The starting design is a nanobody modelled against trans-aconitate 2-methyltransferase.

Target: MPTTLKAAGPPPTTVGTMDYAAIYDPDTDVDRHYTRATGRRIRRWFRPGDRVLEFGCATGLMTALFAERDVRIHALERSPEYVARAQARALPQTTVHEGSILEWTPPGRFEHVVATNIVGELDDPGAFLVHCREHLAPGGLLHLTANNPRSLHRLVAREMGLLDDLGAVSERGARYASSPLLSAEDIETLARAAGLICLHRSGVVVKPLTNGQLAELPDAVIDGLDALTRELPGHGALNLFIFAAEDAR

Starting nanobody: QVQLAESGGGLVQAGGSLRLSCAASGRIDSFNLMGWFRQAPGKERDFVAGITFDLGRTYYADSVKGRFTITRDNYKNTLYLQMDSLKPEDTAVYYCKGIRLNLEEGTVSHVWGQGTLVTVSS

Folding the sequences together gives this model.
């Protein structure tokens, strides 16, 4: 299954072109690595009794990592099947809600709002960011991830002639109507317009290889690639942002 | 523990200018974000301006854009707020703030100054 680019465009014009349609980002085996690294990094910020709002919890894999801490979790997912699977985990202090991101009204304000790999898929990412800011408690943090157009494997693909522009949809991506990747600067600009200040930006898992190639590696290797983001902070598979509301204390 | 101390407040006529300073007792490059907030009588504390450490990216409340300029001097460990075209609405106690993240522990430290009064007369 393809792991990096979501869709295929017209057939490539060059012989020997790497098949980026085979790069698939499943929410199963290889995605667990990104979910685990992200979830462990985000939950470091949790304090006992904090309220956590998670947008797009899917089957609750990251939610389960959060629930290992003494926090109260509200998780939102639109897919009834994913909601049922997340609810079946019976996580402590956790409520899984079925609903649409912008139409569901969160129950109050939260010390942590979590938005992993959502912003790049939205028609109106700015409105979503305003929605996130409005539900931050005083001093609260928005934790946000997005696919990184400057991920190491994408830089390699560009140098191989497989990718013309780091932000551009590949020929394959155009066929599947994939959206272009948002740069870290694009995300910060949208967040700034939404009244959010970026306190920190880092990477999650330096990705030298496709998801298919990474799927066979031991967890310890993936942990090392995640730690390597300290040396290569702009070249992780994901960008991870910590935002605060600009009107926060 | 770094401490912040504001200075430069005072009485000024509308249309005038002031420059606020925020002296740190230690290195300001340890803050991920520094900024200015203000509190008018009977109102909540409002964001005015901020500057990130790494890229020096600046942020301004809409009410002060084009009139106020935030800068920092890492050598002097001092944050500045240049306030031009002052209005009576700008009358407030102005506070300097620093935010420091500890990424390993996942903690946020907030450091506030004691404030400096700015009064803008019509």
């Amino acid at each position: 299954m393809p792991t990096t680019l979501k869709a295929a465009g017209p057939p490539p014009t060059t012989v020997g072109t790497m098949d980026y349609a085979a790069i698939y980002d499943p929410d199963t085996d290889v995605d667990r690595h990104y979910t685990r690294a992200t979830g462990r990094r985000i939950r470091r910020w949790f304090r006992p009794g904090d309220r956590v709002l998670e947008f797009g919890c899917a089957t609750g894999l990251m939610t389960a990592l959060f629930a290992e801490r003494d926090v109260r979790i509200h998780a939102l997912e639109r897919s009834p099947e994913y909601v049922a699977r997340a609810q079946a985990r019976a996580l402590p202090q956790t409520t899984v809600h079925e609903g649409s991101i912008l139409e569901w009204t969160p129950p109050g304000r939260f010390e942590h709002v979590v938005a992993t790999n959502i912003v790049g898929e939205l028609d109106d990412p700015g409105a979503f960011l305003v929605h996130c800011r409005e539900h931050l408690a005083p001093g609260g943090l928005l934790h946000l991830t997005a696919n990184n157009p400057r991920s190491l494997h994408r830089l390699v693909a560009r140098e191989m002639g497989l990718l013309d522009d780091l932000g551009a949809v590949s020929e394959r991506g155009a066929r599947y109507a994939s959206s272009p990747l948002l740069s870290a600067e694009d995300i910060e600009t949208l967040a700034r317009a939404a009244g959010l200040i970026c306190l920190h930006r880092s990477g999650v898992v330096v990705k030298p290889l496709t998801n298919g190639q990474l799927a066979e590696l031991p967890d310890a290797v993936i942990d090392g690639l995640d730690a390597l983001t300290r040396e290569l902070p702009g070249h992780g598979a994901l960008n991870l942002f910590i935002f605060a509301a600009e009107d926060a204390r | 523990q770094v401490q912040l101390a504001e200075s430069g407040g005072g009485l000024v006529q509308a249309g005038g200018s002031l420059r606020l300073s925020c002296a740190a007792s230690g290195r300001i490059d340890s803050f991920n974000l520094m900024g200015w907030f203000r509190q008018a009588p009977g109102k909540e504390r409002d964001f005015v301006a901020g500057i990130t450490f790494d890229l020096g990216r600046t942020y301004y409340a809409d009410s002060v854009k084009g009139r106020f300029t935030i800068t920092r001097d890492n050598y002097k460990n001092t944050l500045y707020l240049q306030m031009d075209s002052l209005k009576p609405e700008d009358t407030a106690v102005y506070y300097c703030k620093g935010i420091r993240l500890n990424l390993e522990e996942g903690t946020v430290s907030h450091v506030w100054g004691q404030g400096t009064l700015v009064t803008v007369s019509s």

Numbering is sequential along each chain, with no antibody scheme. The nanobody's L33, Y59 and I99 rest on a target strand bearing I197 and L199, while its CDR3 loop covers the target's W45 and H200. In CDR2, R57 forms a salt bridge with target E188.

All structures and effects on binding are computed from a model of the interface, not measured. Substitutions are always in the nanobody, and each mutant is built on and compared with the running best, initially the starting design.

## Mutant 1

T107 in CDR3 grazes target W45 and R47. Which way, if any, does T107Q move binding?

Prediction: No appreciable change. Glutamine makes the same glancing contacts, suggesting that this position contributes little. The starting design stays.

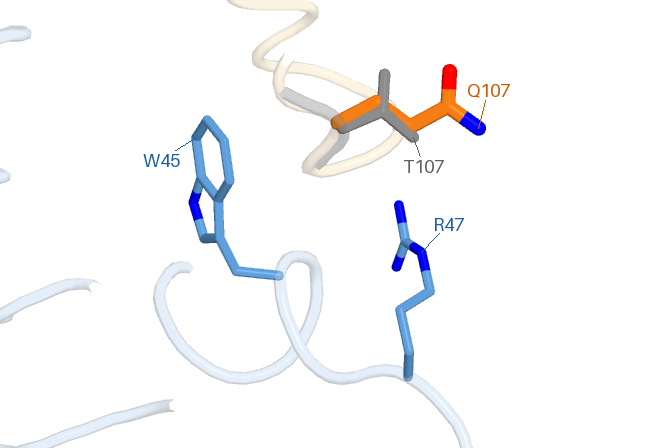
T107Q beside target W45 and R47, with the old side chain gray, the new one orange and target residues blue. The close-ups each come from a single predicted structure, whose polar contacts are dashed; the discussion ignores those that don't recur across predictions.

## Mutant 2

D54 and G56 in CDR2 and S109 in CDR3 have no lasting contact with the target. Does D54G+G56D+S109T leave binding unchanged?

Prediction: No, binding goes up, and this becomes the running best. The new residues also stay clear of the target, so their contacts do not explain the gain. Moving a flexible glycine might help CDR2 settle.

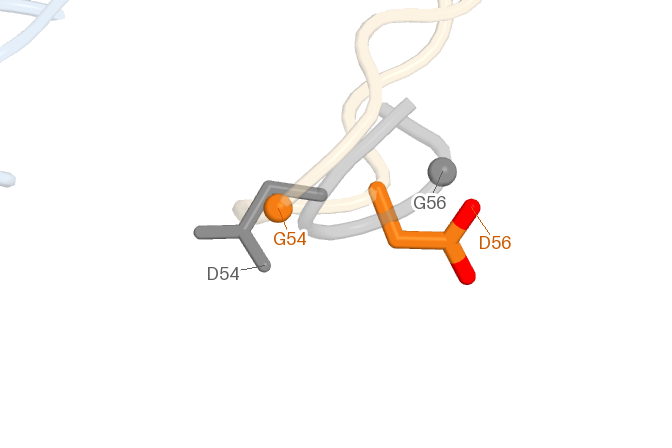
D54G and G56D, with no target residue near enough to draw.

## Mutant 3

T52 brushes target I197 and C198, while N102 skims and V108 rests on target W45. Is T52S+N102D+V108R an upgrade?

Prediction: No, it is a downgrade and is dropped. R108 reaches the target's G139 backbone and L141, and nanobody E104 pairs with target R44. However, nanobody N32 loses its hydrogen bond to the target's L199 backbone, which may outweigh those gains.

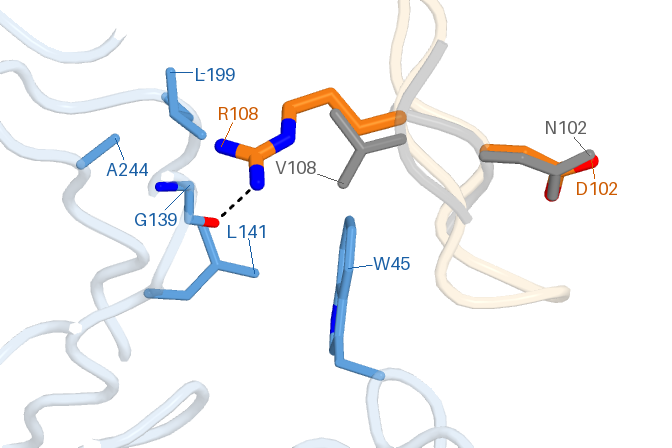
V108R and N102D with target W45, G139 and L141.

## Mutant 4

Y59 lies against target R192 and I197 and hydrogen-bonds to the C198 backbone. K97 now has no stable contact, and T107 remains peripheral. Does Y59D+K97R+T107D strengthen binding?

Prediction: No, binding weakens greatly, and the mutant is discarded. D59 gains a salt bridge with R192 but leaves I197 and C198 and sits near the target's like-charged E246. Nanobody F47 also loses its contacts. One ion pair probably cannot replace the ring's packing.

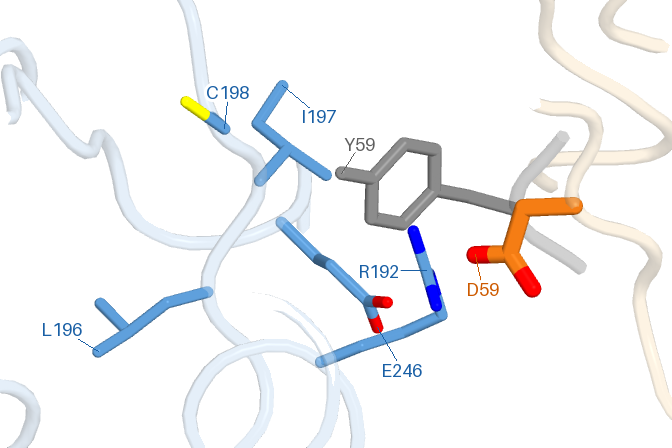
Y59D among target R192, I197, C198 and E246.

## Mutant 5

L33 in CDR1 covers target I197 and L199. The backbone of T58, next to Y59, hydrogen-bonds to target R192. Which way does L33I+T58K+Y59N move binding?

Prediction: Sharply downward, so the running best stands. The model cannot place this mutant reliably, leaving no contacts to interpret. Losing the tyrosine is again a plausible factor.

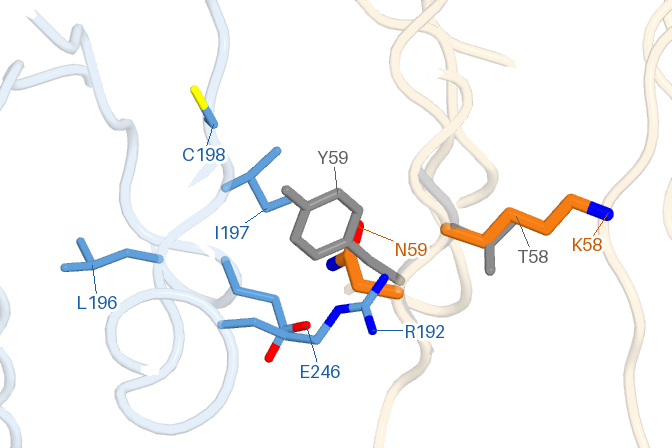
Y59N and T58K laid onto the earlier pose, near target R192, I197 and C198.

## Mutant 6

L33 and T58 sit as just described, and V108 leans on target W45. Does L33F+T58L+V108R leave binding unchanged?

Prediction: No, binding goes up, and all three are kept. F33 offers I197 and L199 a larger hydrophobic surface, while L58 only brushes R192. R108 hydrogen-bonds to the target's G139 backbone and lies along L141. It also appeared in the weaker mutant 3, so it cannot take the credit alone.

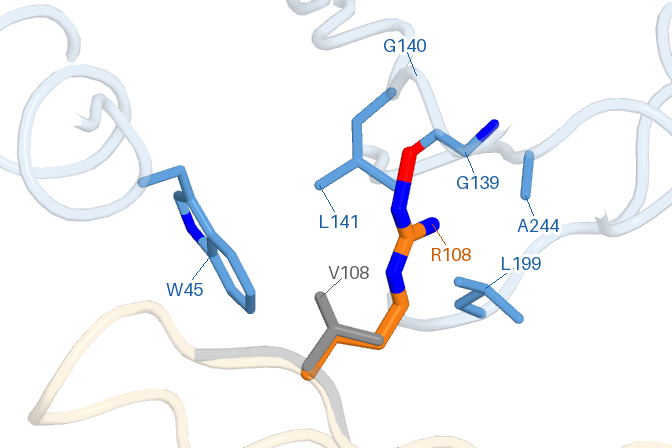
V108R with target W45, G139, G140 and L141.

## Mutant 7

L58 and E104 lightly touch target R192 and R44 respectively, and R108 holds target G139 and L141. Is L58T+E104D+R108K an upgrade?

Prediction: No, it is a large downgrade and is rejected. K108 keeps arginine's partners, D104 still grazes R44, and T58 regains its backbone hydrogen bond. The contacts do not explain the fall.

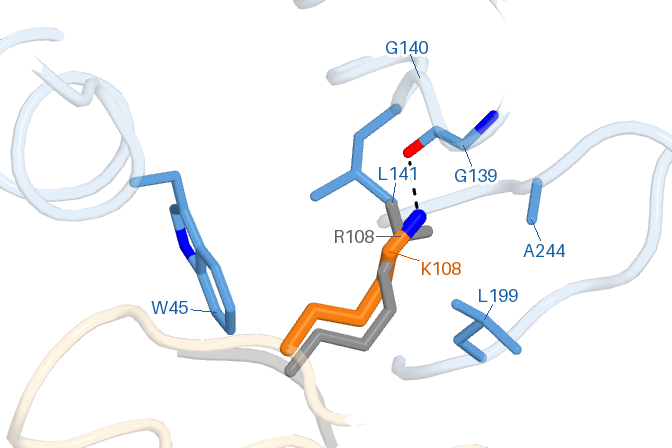
R108K near target G139, G140 and L141.

## Mutant 8

H110 in CDR3 just reaches target R249. Does H110D bring stronger binding?

Prediction: Yes, and it joins the running best. D110 makes no persistent contact itself. Elsewhere, nanobody N32 settles against target L199, L101 reaches I242, and the L103 backbone bonds to R44, though F47 leaves I197. The benefit seems indirect, perhaps from loop repositioning or longer-range attraction to target arginines.

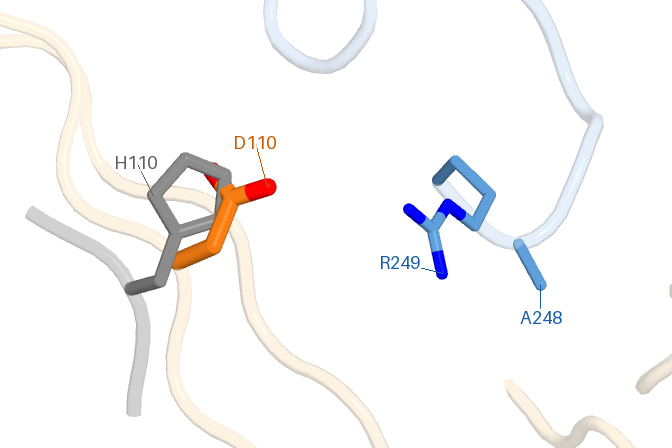
H110D near target A248 and R249.

## Mutant 9

R57 pairs with target E188 but lies near the like-charged R201. N102 skims target W45, and L103 nestles against W45 and H200. Which way does R57T+N102D+L103F move binding?

Prediction: Neither way appreciably, so nothing is carried forward. T57 gives up both the salt bridge and the repulsion, while F103 keeps leucine's packing and adds target I242. These gains and losses may cancel.

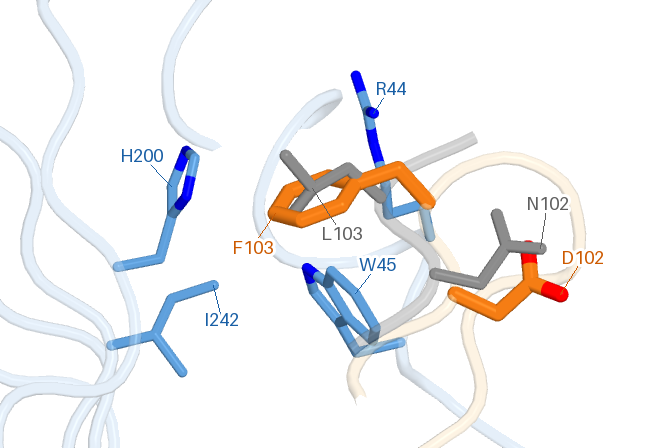
L103F and N102D with target R44, W45, H200 and I242.

## Mutant 10

N102 sits between two CDR3 leucines, at the edge of target W45. Does N102P leave binding unchanged?

Prediction: No, binding drops steeply, and asparagine stays. Proline presses against W45, but nanobody L103 loses W45 and H200, and the E105 backbone loses target R47. Proline's rigid backbone probably reshapes the loop, and new contacts by nanobody E105 and T107 do not compensate.

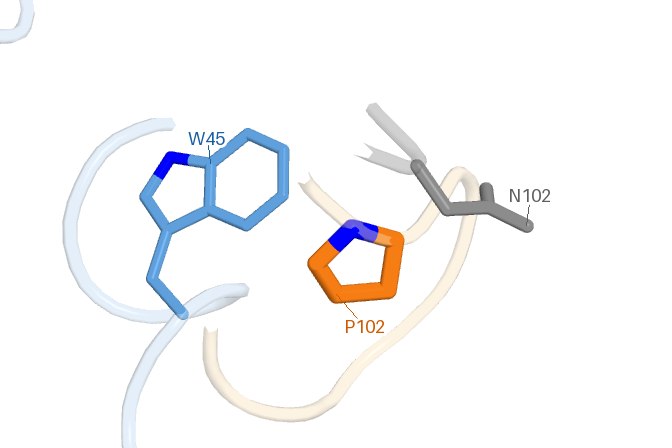
N102P beside target W45.

## Mutant 11

T52 grazes the target strand, L103 covers target W45 and H200, and the E105 backbone bonds to target R47. Is T52S+L103G+E105M an upgrade?

Prediction: No, it is a large downgrade and is set aside. S52 gains a hydrogen bond to the target's C198 backbone, and M105 keeps the R47 bond. Glycine has no side chain to cover W45 and H200, which is the likeliest cost.

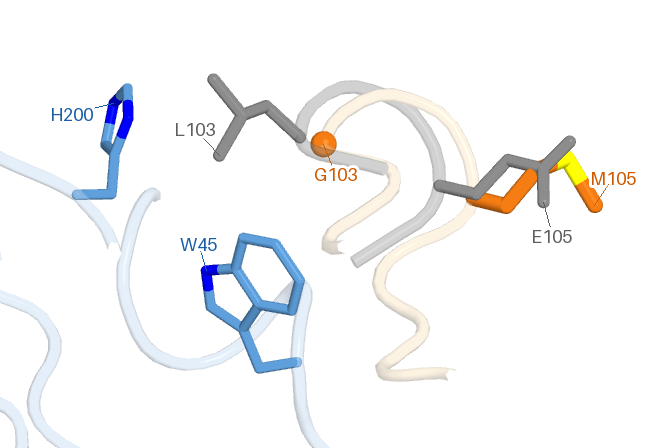
L103G and E105M with target W45 and H200.

## Mutant 12

F33 covers target I197 and L199, R57 pairs with target E188, and E105 holds target R47 through its backbone. Does F33V+R57E+E105W strengthen binding?

Prediction: No, binding weakens greatly, so the running best remains. V33 and W105 keep their partners, but E57 faces E188 with the same charge, and nanobody L55 leaves target C198. Since threonine at 57 was tolerated in mutant 9, repulsion may matter more than the missing salt bridge. The smaller valine could also contribute.

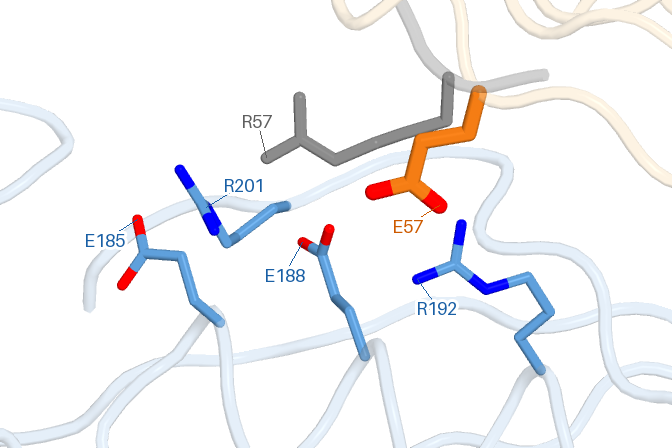
R57E among target E185, E188, R192 and R201.

## Mutant 13

N32 hydrogen-bonds to the target's L199 backbone, L101 fits among target W45, L199 and I242, and T107 is peripheral. Which way does N32S+L101Y+T107S move binding?

Prediction: Far downward, and the mutant is dropped. No dependable binding position emerges. Tyrosine may crowd the leucine's niche, or serine may be too short to reach L199.

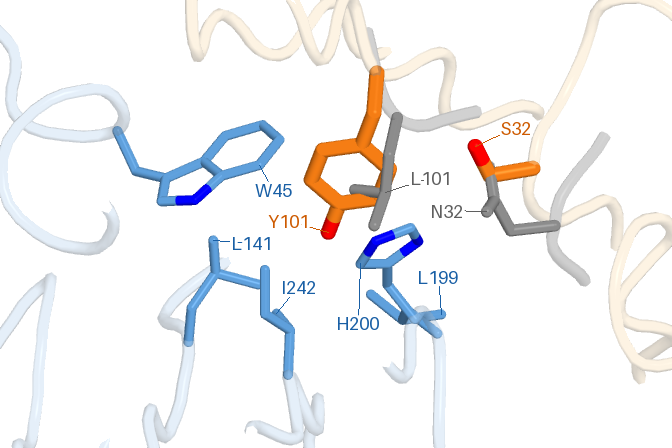
L101Y and N32S with target W45, L199, H200 and I242.

## Mutant 14

T52 brushes target I197 and C198, R57 pairs with target E188, and I99 rests on target L199. Does T52I+R57F+I99T leave binding unchanged?

Prediction: No, binding falls a long way, and none is kept. The model is unsure where this mutant sits. Phenylalanine among charged residues and polar threonine against L199 are both possible mismatches.

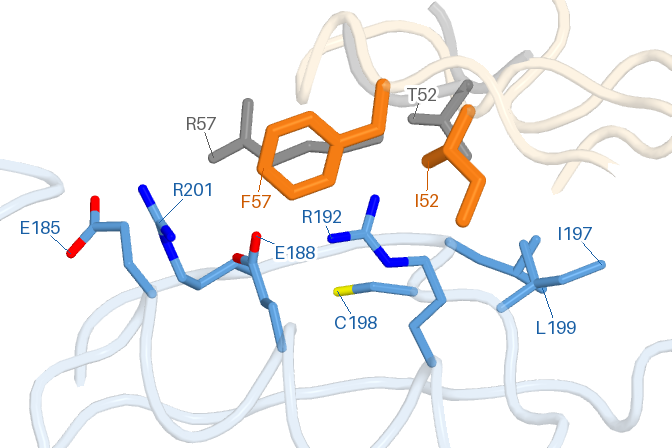
R57F and T52I laid onto the earlier pose, near target E188, R192, I197 and C198.

## Mutant 15

N32 bonds to target L199, L55 lies against target C198 and H200, and R108 bonds to the target's G139 and G140 backbones. Is N32L+L55N+R108H an upgrade?

Prediction: No, it is a large downgrade, with no trustworthy placement, and is rejected. Any of the three could be responsible: leucine's side chain cannot hydrogen-bond, asparagine is less hydrophobic, and histidine lacks arginine's reach.

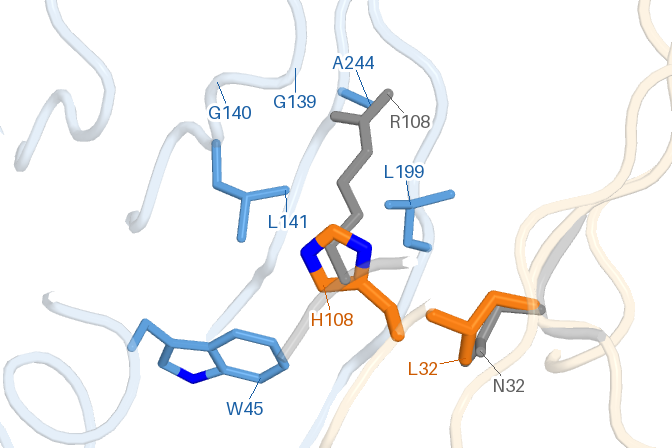
R108H and N32L laid onto the earlier pose, near target G139, G140, L141 and L199.

## Mutant 16

Y59 spans target R192, I197 and C198, I99 meets target L199, and L103 covers target W45 and H200. Does Y59K+I99T+L103E strengthen binding?

Prediction: No, binding weakens greatly, and the running best stands. K59 forms a salt bridge with target E246 but leaves I197 and C198. T99 still meets L199, while E103 loses H200. Charged side chains again seem a poor trade for packing.

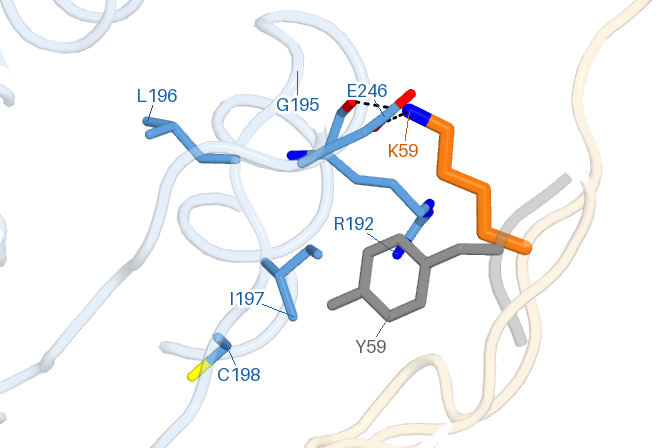
Y59K among target R192, I197, C198 and E246.

## What the predictions favor

The overall best is mutant 8, which carries L33F+D54G+G56D+T58L+V108R+S109T+H110D. It has a confidently modelled interface and is predicted to bind far better than the starting design.

Its sequence: QVQLAESGGGLVQAGGSLRLSCAASGRIDSFNFMGWFRQAPGKERDFVAGITFGLDRLYYADSVKGRFTITRDNYKNTLYLQMDSLKPEDTAVYYCKGIRLNLEEGTRTDVWGQGTLVTVSS

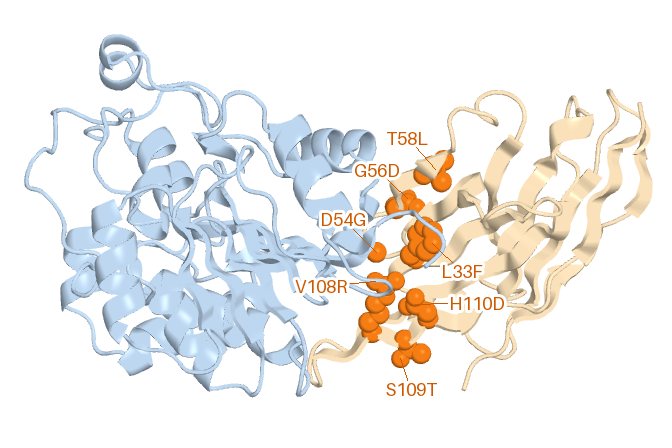
The whole final complex, with the target pale blue, the nanobody pale orange and side chains that differ from the start as orange spheres.

The predictions favor hydrophobic cover over the target's I197–H200 strand and W45. On the nanobody, that means F33, L55, Y59, I99 and L101, with leucine or phenylalanine at 103. Around this core, they favor hydrogen bonds to the target backbone from N32, Y59 and a long arginine at 108. Aspartate at 110 is the only substitution predicted to help on its own, while glutamine at 107 makes little difference.

The modelled results argue against proline at 102. Less certainly, because the substitutions come in groups, they also argue against replacing Y59, making 103 tiny or charged, and placing an acid at 57 opposite target E188.